Scientist: An arginine on a loop of the target lies against both CDR1 and CDR3 of our nanobody. The target is a DeoR family transcriptional regulator from Actinomycetes, possibly just one domain.

Target: MASLSEFDREQAILSELDANGRVEVSDLSHRFGVSTVTVRKDLEGLERRGMLRRIRGGALVAPRVDEGAFDVRHRIAADAKRAVARQAAALVRPGDVIAVDSSTTCYYLAEELLRVQPLTVITNGLRTSSLLLQQSEAAVIMPGGVLRRASESMVGFLSDVLTGRGRVDKGFFGLVGLSLERGLLDLTPEEAHAKAALAQTCRQVYALFDSSKIERFGTHSFATIDRVTRLISDDGVPKEVHREWTRAGVAWDLVTPQAEEPARPARWRG

Starting nanobody: DVQLQASGGGSVQAGGSLRLSCVASQNISDFFPVGWYRQVPGSQRERVALINDDVINYAGSVEGRFTISRDNAKNSIYLQMNNLKPEDSAVYYCRAYYNEDYWGQGTQVTVSS

Modelled complex:
């Protein structure tokens, strides 16, 4: 009798938590065919990642999992995000109409685009829209909707016909995880739906991520790998993953992070 | 409601060439990605080549030997397959995407050693 892998057990635990709000160590041990020690280690790992809250004898659903505060995420893997963003910026030409999501990686992209003109940017990111409005000549379009505090983004767009299919030249999207099987992943259905809606309008779709996102868990897919024109990440992507996915037809840009330079001070113009 | 008709398959010896054609029943200039997949019985369908707007991606196993192209005036997608190997034997399916996937019926390619 073969035991479930650690990944399979984690998926089952999270699915049951989503459905029932709680899990019991003894029940999981019985169902998975593993020791209660193994189950407790699984729960400990998931709790450390913020995916649940442990209690005596089991676990409860964590408070709604989200990607965390923008300012915190902005600092994580900053060198890699900056390098990825610089590579992505080279794809943008004056006159383009582009979509840029609310992710911190795409915020770094917006910083690289400040002198590109003319440029039209459709974004659901509050920080990205404010940056472009205050510091660039870009035309900025926001689709409207409900604001999420953690992502500082608009979701639930008021117009699902923002643009017709293929009217946006290039779309740039961050993510919390990705895999060949599940595509590009996010943690909340609202953000995933928003990103999917933006991606639907784009002729080319680019995924921008630091290498820690490879095969990392996400609850909701917003695009399949076949929709992605190119993955842009840092050179920390495991060689085996890069080789395997390239063999499957995935196109990559892998960049080398550089030491972080001091950020230029923001200046208010009003 | 879009129909794709694949053709051009056949039997060839290793080292040979074939050109696959996929003709759409309507204009597909706004369809992307478009491309070719292949499937060996008992295996999952695998990507061979895609045109995603003006960017072309090839599976590593065919890069340098296969060339994908499209002719929007003829509503057609092509796959030129050179230096064919026995492992290229499969049913080849064309694909075009517009809000949903449209697939051709497949065309058999058989490469003998």
């Amino acid at each position: 009798m073969a035991s479930l892998s650690e990944f399979d057990r984690e998926q089952a635990i999270l699915s049951e938590l989503d459905a029932n709000g709680r899990v019991e160590v003894s029940d999981l041990s019985h169902r998975f065919g593993v020791s209660t020690v193994t189950v407790r280690k699984d729960l400990e790992g998931l709790e450390r990642r913020g995916m649940l809250r442990r209690i005596r004898g089991g676990a409860l659903v964590a408070p709604r999992v989200d990607e965390g505060a923008f300012d915190v995420r902005h600092r994580i893997a900053a060198d890699a995000k900056r390098a990825v963003a610089r590579q992505a910026a080279a794809l943008v030409r004056p006159g383009d109409v582009i979509a840029v999501d609310s992710s911190t990686t795409c915020y770094y992209l917006a910083e690289e685009l400040l002198r590109v003109q003319p440029l039209t940017v459709i974004t659901n990111g509050l920080r990205t829209s404010s940056l472009l409005l205050q510091q660039s000549e870009a035309a900025v379009i926001m689709p409207g909707g409900v604001l999420r505090r953690a992502s500082e983004s608009m979701v639930g767009f008021l117009s699902d016909v923002l643009t017709g299919r293929g009217r946006v030249d290039k779309g740039f999207f961050g993510l919390v995880g990705l895999s060949l099987e599940r595509g590009l992943l996010d943690l909340t259905p609202e953000e995933a739906h928003a990103k999917a809606a933006l991606a639907q309008t784009c002729r080319q779709v680019y995924a921008l991520f630091d290498s820690s996102k490879i095969e990392r868990f996400g609850t909701h897919s917003f695009a399949t790998i076949d929709r992605v024109t190119r993955l842009i990440s840092d050179d920390g992507v495991p060689k085996e993953v890069h080789r395997e996915w390239t063999r499957a037809g995935v196109a990559w840009d892998l960049v080398t992070p550089q030491a972080e330079e001091p950020a230029r001070p923001a200046r208010w113009r009003g | 409601d879009v129909q794709l008709q694949a053709s051009g398959g056949g039997s060839v010896q290793a080292g040979g060439s074939l050109r696959l054609s996929c003709v759409a029943s309507q204009n597909i200039s706004d369809f992307f990605p478009v491309g070719w997949y292949r499937q060996v019985p008992g295996s999952q369908r695998e990507r061979v080549a895609l045109i995603n707007d003006d960017v072309i991606n090839y599976a590593g196993s065919v890069e340098g030997r296969f060339t994908i192209s499209r002719d929007n005036a003829k509503n057609s997608i092509y796959l030129q397959m050179n230096n064919l190997k026995p492992e290229d034997s499969a049913v080849y399916y064309c694909r075009a995407y517009y809000n949903e996937d449209y697939w051709g019926q497949g065309t058999q390619v058989t490469v003998s050693s």

Colleague: Every structure and outcome here is computed rather than measured. Numbering runs sequentially along each chain, not by an antibody scheme. That arginine is the target's R165, and the site also includes its Q200, R203, Q204, D226, R227 and T229. Each edit is made to the nanobody's working design, the best so far.

Scientist: Is the Y98W variant, edited in CDR3, predicted to be a stronger or weaker binder than the starting design?

Colleague: A weaker one. Y98 rests against the target's R165, and with tryptophan the complex cannot be reliably modelled. The larger ring may fit that spot poorly.

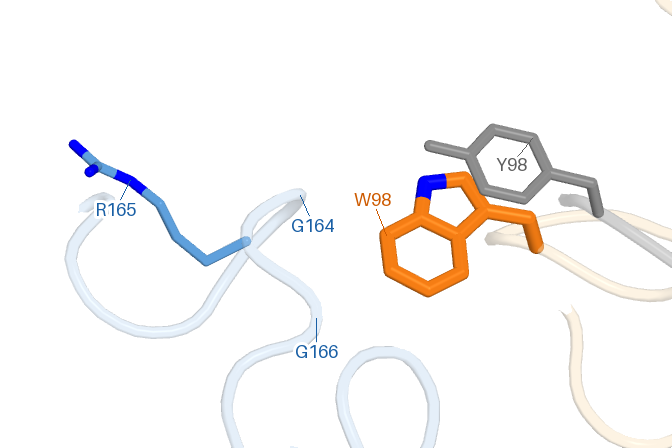
Y98W beside target G164, R165 and G166, with the old side chain gray, the new one orange and target residues blue. These views use one predicted model apiece and draw its polar contacts as dashes; a bond that most other predictions lack is treated as absent in the text.

Scientist: Does P33F, in CDR1, disrupt association with the target?

Colleague: Yes, it is predicted to. P33 only grazes the target's D226 and R227, and the variant's placement is uncertain. Phenylalanine may be too bulky, or the loop may need proline's rigidity.

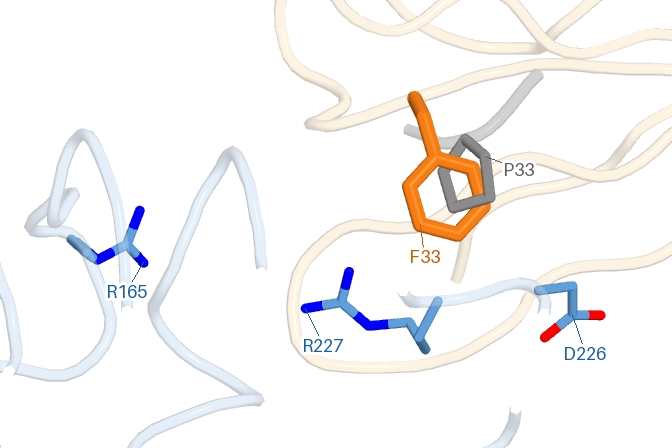
P33F with target R165, D226 and R227.

Scientist: How does the Y97P variant, in CDR3, fare?

Colleague: Better, by prediction, so it becomes the working design. Y97 lay against the target's R165 and R227, whereas proline just brushes R165. But the nanobody's F32 and P33 now settle against R227, and its D30 gains a backbone hydrogen bond to R165, although its D53 stops pressing on Q204. Removing the tyrosine may let CDR1 move closer.

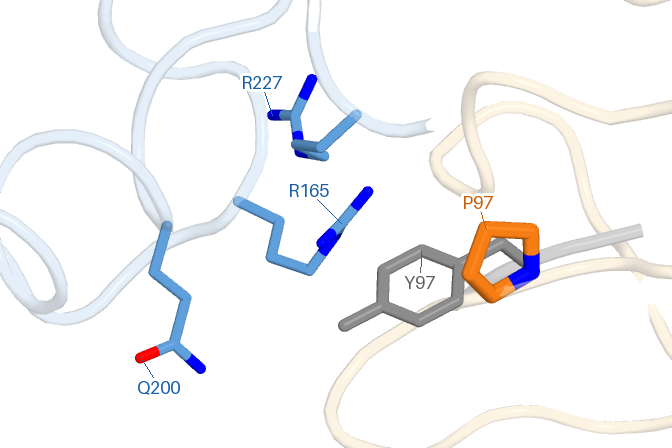
Y97P with target R165, Q200 and R227.

Scientist: Is F32L, in CDR1, stronger or weaker than that working design?

Colleague: Far weaker, as modelled. F32 nestles among the target's R165, G166, C202, R203 and R227, while the leucine variant has no dependable placement. Leucine is hydrophobic too, but lacks the flat aromatic face that often suits arginine neighbours.

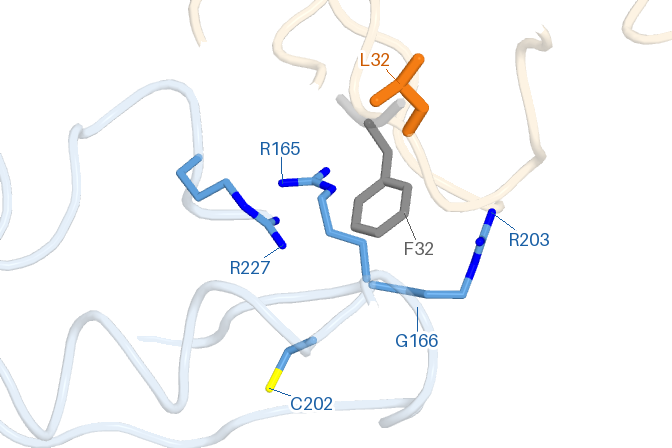
F32L laid onto the earlier design's pose, with target R165, G166, C202, R203 and R227.

Scientist: Does S29G, also in CDR1, disrupt association?

Colleague: Yes, severely, the prediction says. S29 hardly reaches the target's R203, so its contacts don't explain why the modelled complex becomes uncertain. Glycine might make the loop too flexible.

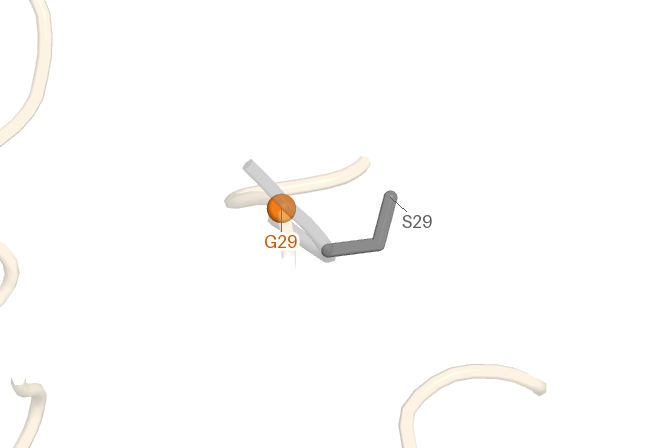
S29G laid onto the earlier design's pose, with no target residue close enough to be drawn.

Scientist: How does L50N, in CDR2, compare with the working design?

Colleague: It is predicted to fare far worse. L50 sits against the target's D226, and with asparagine no clear arrangement emerges. A shorter, polar side chain may cover that patch less well, even though the partner is charged.

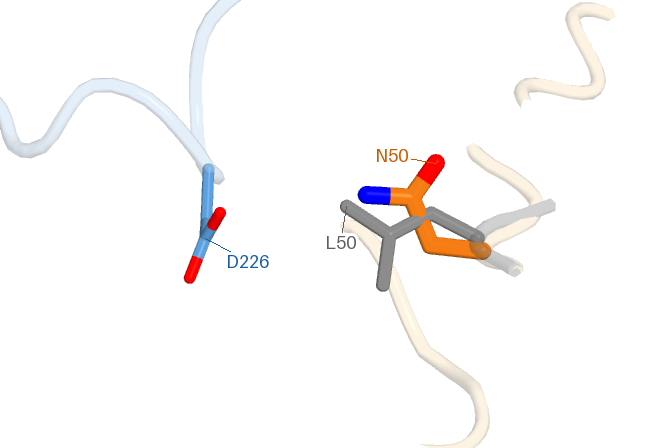
L50N laid onto the earlier design's pose, with target D226.

Scientist: Does V55H, further along CDR2, give a stronger binder or a weaker one?

Colleague: A weaker one is expected. V55 leans on the target's T229, and histidine leaves the docking in doubt. A compact hydrophobic group probably suits this contact better than a polar ring.

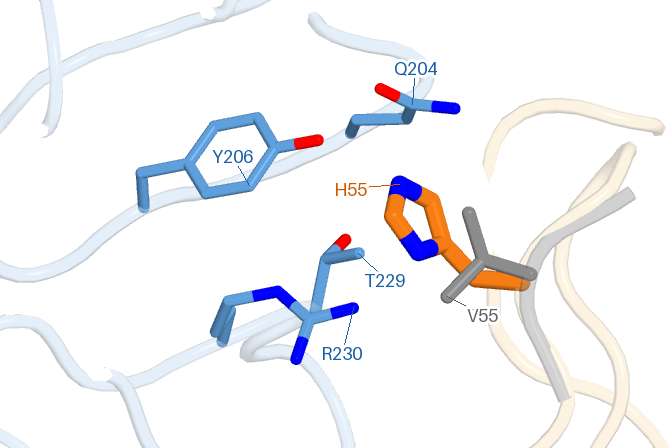
V55H laid onto the earlier design's pose, with target Q204, Y206, T229 and R230.

Scientist: Does D53R, in the same loop, disrupt association?

Colleague: Yes, the computed disruption is large. D53 forms a salt bridge with the target's R203, and the variant cannot be placed with confidence. The edit removes the negative partner and would bring like charges together.

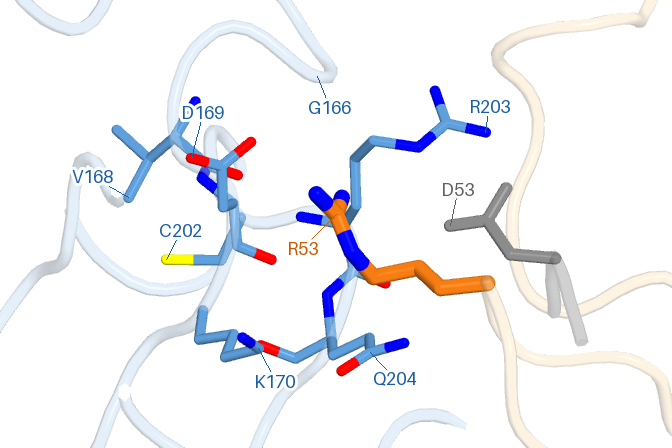
D53R laid onto the earlier design's pose, with nearby target residues including D169, R203 and Q204.

Scientist: How does N99Y, in CDR3, fare?

Colleague: It is predicted to fare better, and joins Y97P in the working design. N99 only skimmed the target's R165 and Q200. Tyrosine lies against both and hydrogen bonds to the backbone of R165, so its longer reach and broad ring seem to fill an underused spot.

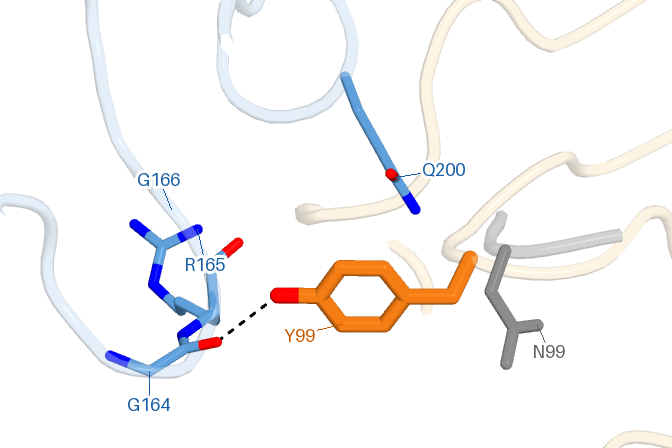
N99Y with target G164, R165, G166 and Q200.

Scientist: Is Y99R stronger or weaker than the tyrosine version?

Colleague: Far weaker, by prediction. The tyrosine's contacts with the target's R165 and Q200 give way to an uncertain complex. Arginine is long too, but it lacks the ring and would put a positive charge beside R165, so reach alone seems insufficient.

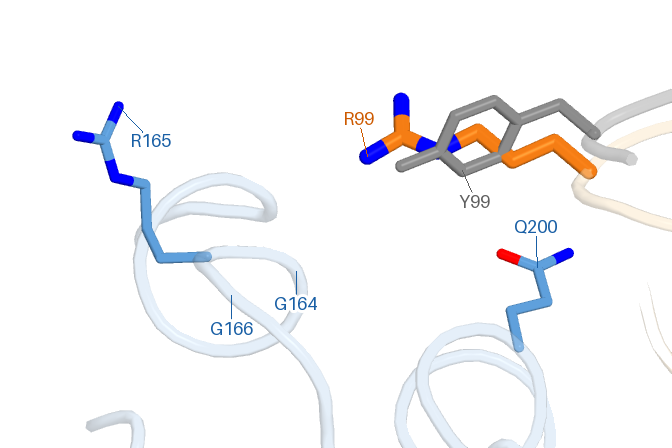
Y99R with target G164, R165, G166 and Q200.

Scientist: Does D53K disrupt association?

Colleague: Yes, sharply, as modelled. Like arginine, lysine cannot replace the aspartate's salt bridge to the target's R203, and again no reliable binding arrangement appears.

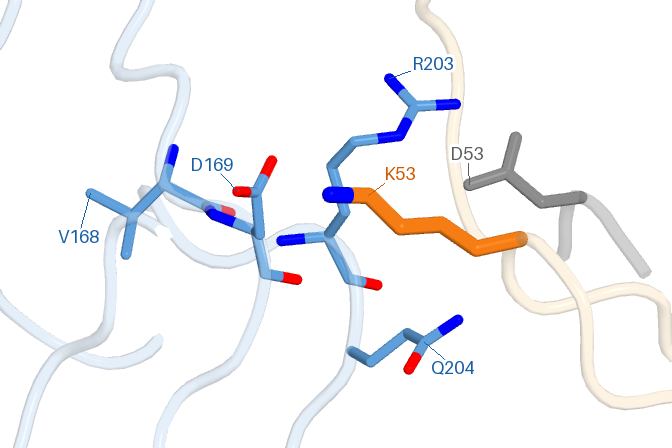
D53K laid onto the earlier design's pose, with target V168, D169, R203 and Q204.

Scientist: And how does D53G fare?

Colleague: Far worse, in the prediction, with the docking unresolved. Glycine adds neither bulk nor positive charge, so repulsion cannot explain all three substitutions. They share the loss of the bridge to the target's R203, which suggests the aspartate itself matters.

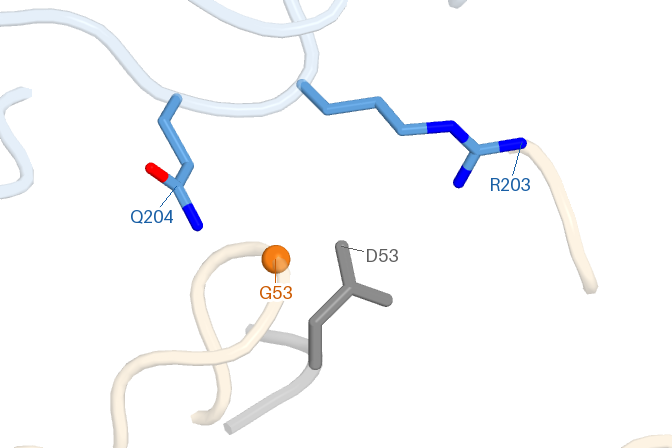
D53G with target R203 and Q204.

Scientist: Does N52H, next door in CDR2, make a stronger binder or a weaker one?

Colleague: A far stronger one is predicted, and the edit is carried forward. N52 hydrogen bonded to the backbone of the target's R203. H52 instead rests against T229, hydrogen bonds to it, and makes a backbone hydrogen bond with Q204. The nanobody's D53 also presses against R203, and its D54 regains a hydrogen bond to Q204. A ring that offers both surface and polar atoms may seat the whole loop better.

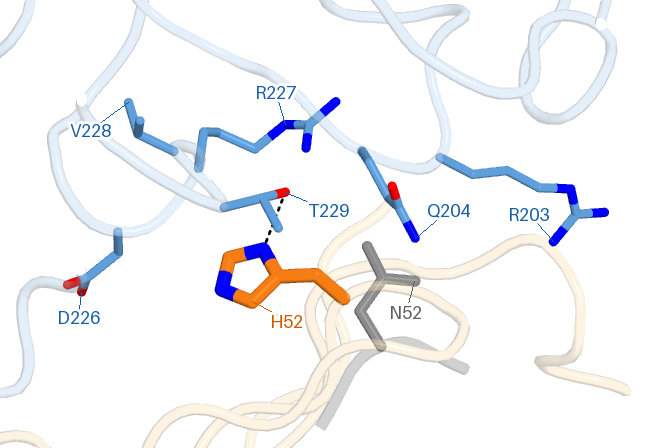
N52H with nearby target residues including R203, Q204 and T229.

Scientist: Back in CDR1, does F32K disrupt association with this working design's target site?

Colleague: Yes, a large disruption is predicted. F32 still sits among the target's R165, G166, C202, R203 and R227, with a backbone hydrogen bond to R165. Lysine yields no trustworthy placement. It removes the ring and brings a positive charge to an arginine-rich patch.

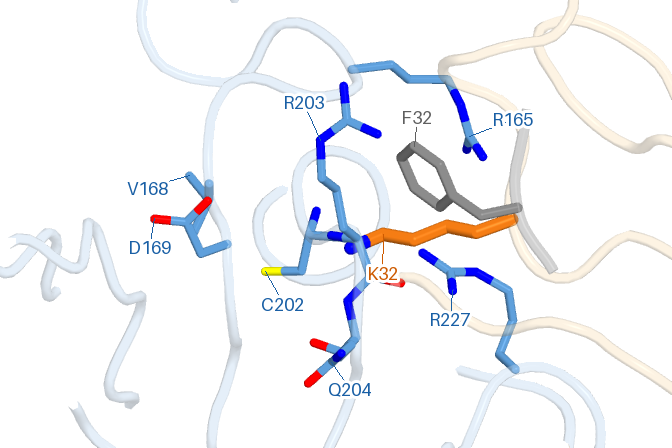
F32K laid onto the earlier design's pose, with nearby target residues including R165, C202, R203 and R227.

Scientist: How does the F32W variant fare?

Colleague: Far worse, as computed. The phenylalanine's contacts around the target's R165 and R203 are replaced by no well-defined fit. Tryptophan is aromatic too, so size and shape probably matter as well.

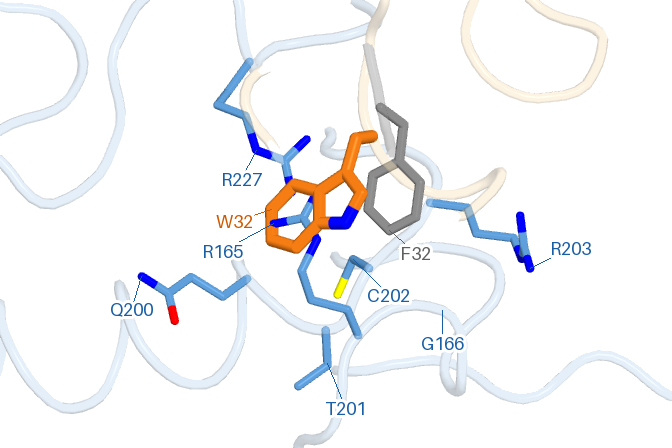
F32W laid onto the earlier design's pose, with nearby target residues including R165, C202, R203 and R227.

Scientist: Is F32T a stronger binder or a weaker one?

Colleague: Far weaker, by prediction, and its position on the target is unclear. Threonine is probably too small to span the space between the target's R165, R203 and R227. Taken with leucine, lysine and tryptophan, that suggests a close fit to phenylalanine.

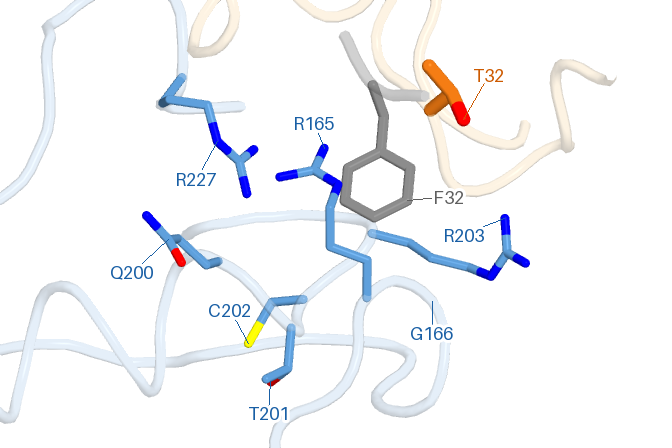
F32T laid onto the earlier design's pose, with nearby target residues including R165, C202, R203 and R227.

Scientist: Which design comes out best overall?

Colleague: The one carrying Y97P, N99Y and N52H. It is predicted to bind far better than the start, and its interface is modelled with confidence.

Final nanobody: DVQLQASGGGSVQAGGSLRLSCVASQNISDFFPVGWYRQVPGSQRERVALIHDDVINYAGSVEGRFTISRDNAKNSIYLQMNNLKPEDSAVYYCRAPYYEDYWGQGTQVTVSS

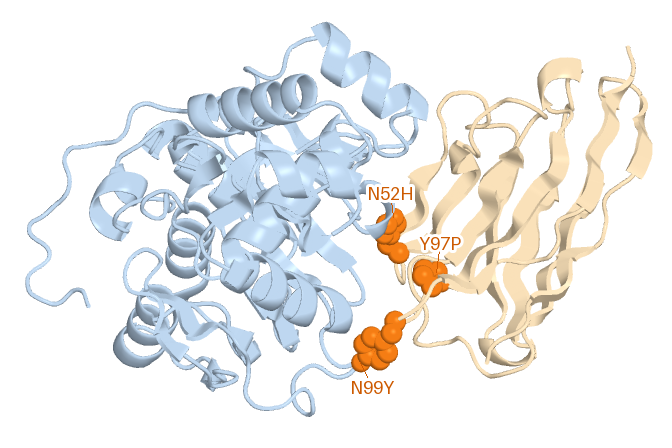
The whole final complex, with the target pale blue, the binder pale orange and the side chains changed by N52H, Y97P and N99Y as orange spheres.

Scientist: So what does this target want from a binder?

Colleague: Around the target's R165, the predictions favor rings of the right size: phenylalanine at nanobody position 32 and tyrosines at 98 and 99. They prefer proline to tyrosine at 97, apparently leaving R227 to CDR1. In CDR2 they favor aspartate at 53 to pair with the target's R203, histidine at 52 and valine at 55 against T229, and leucine at 50 against D226. The nanobody's Y37, R47 and R95 also make polar contacts with D226, though no variant tests them.

The predictions disfavor positive side chains facing the target's arginines, as at nanobody positions 32, 53 and 99, along with larger rings at 32 and 98 and the polar replacements tried at 50 and 55. They also favor keeping S29 and P33, where light initial contact did not mean the position was free to change.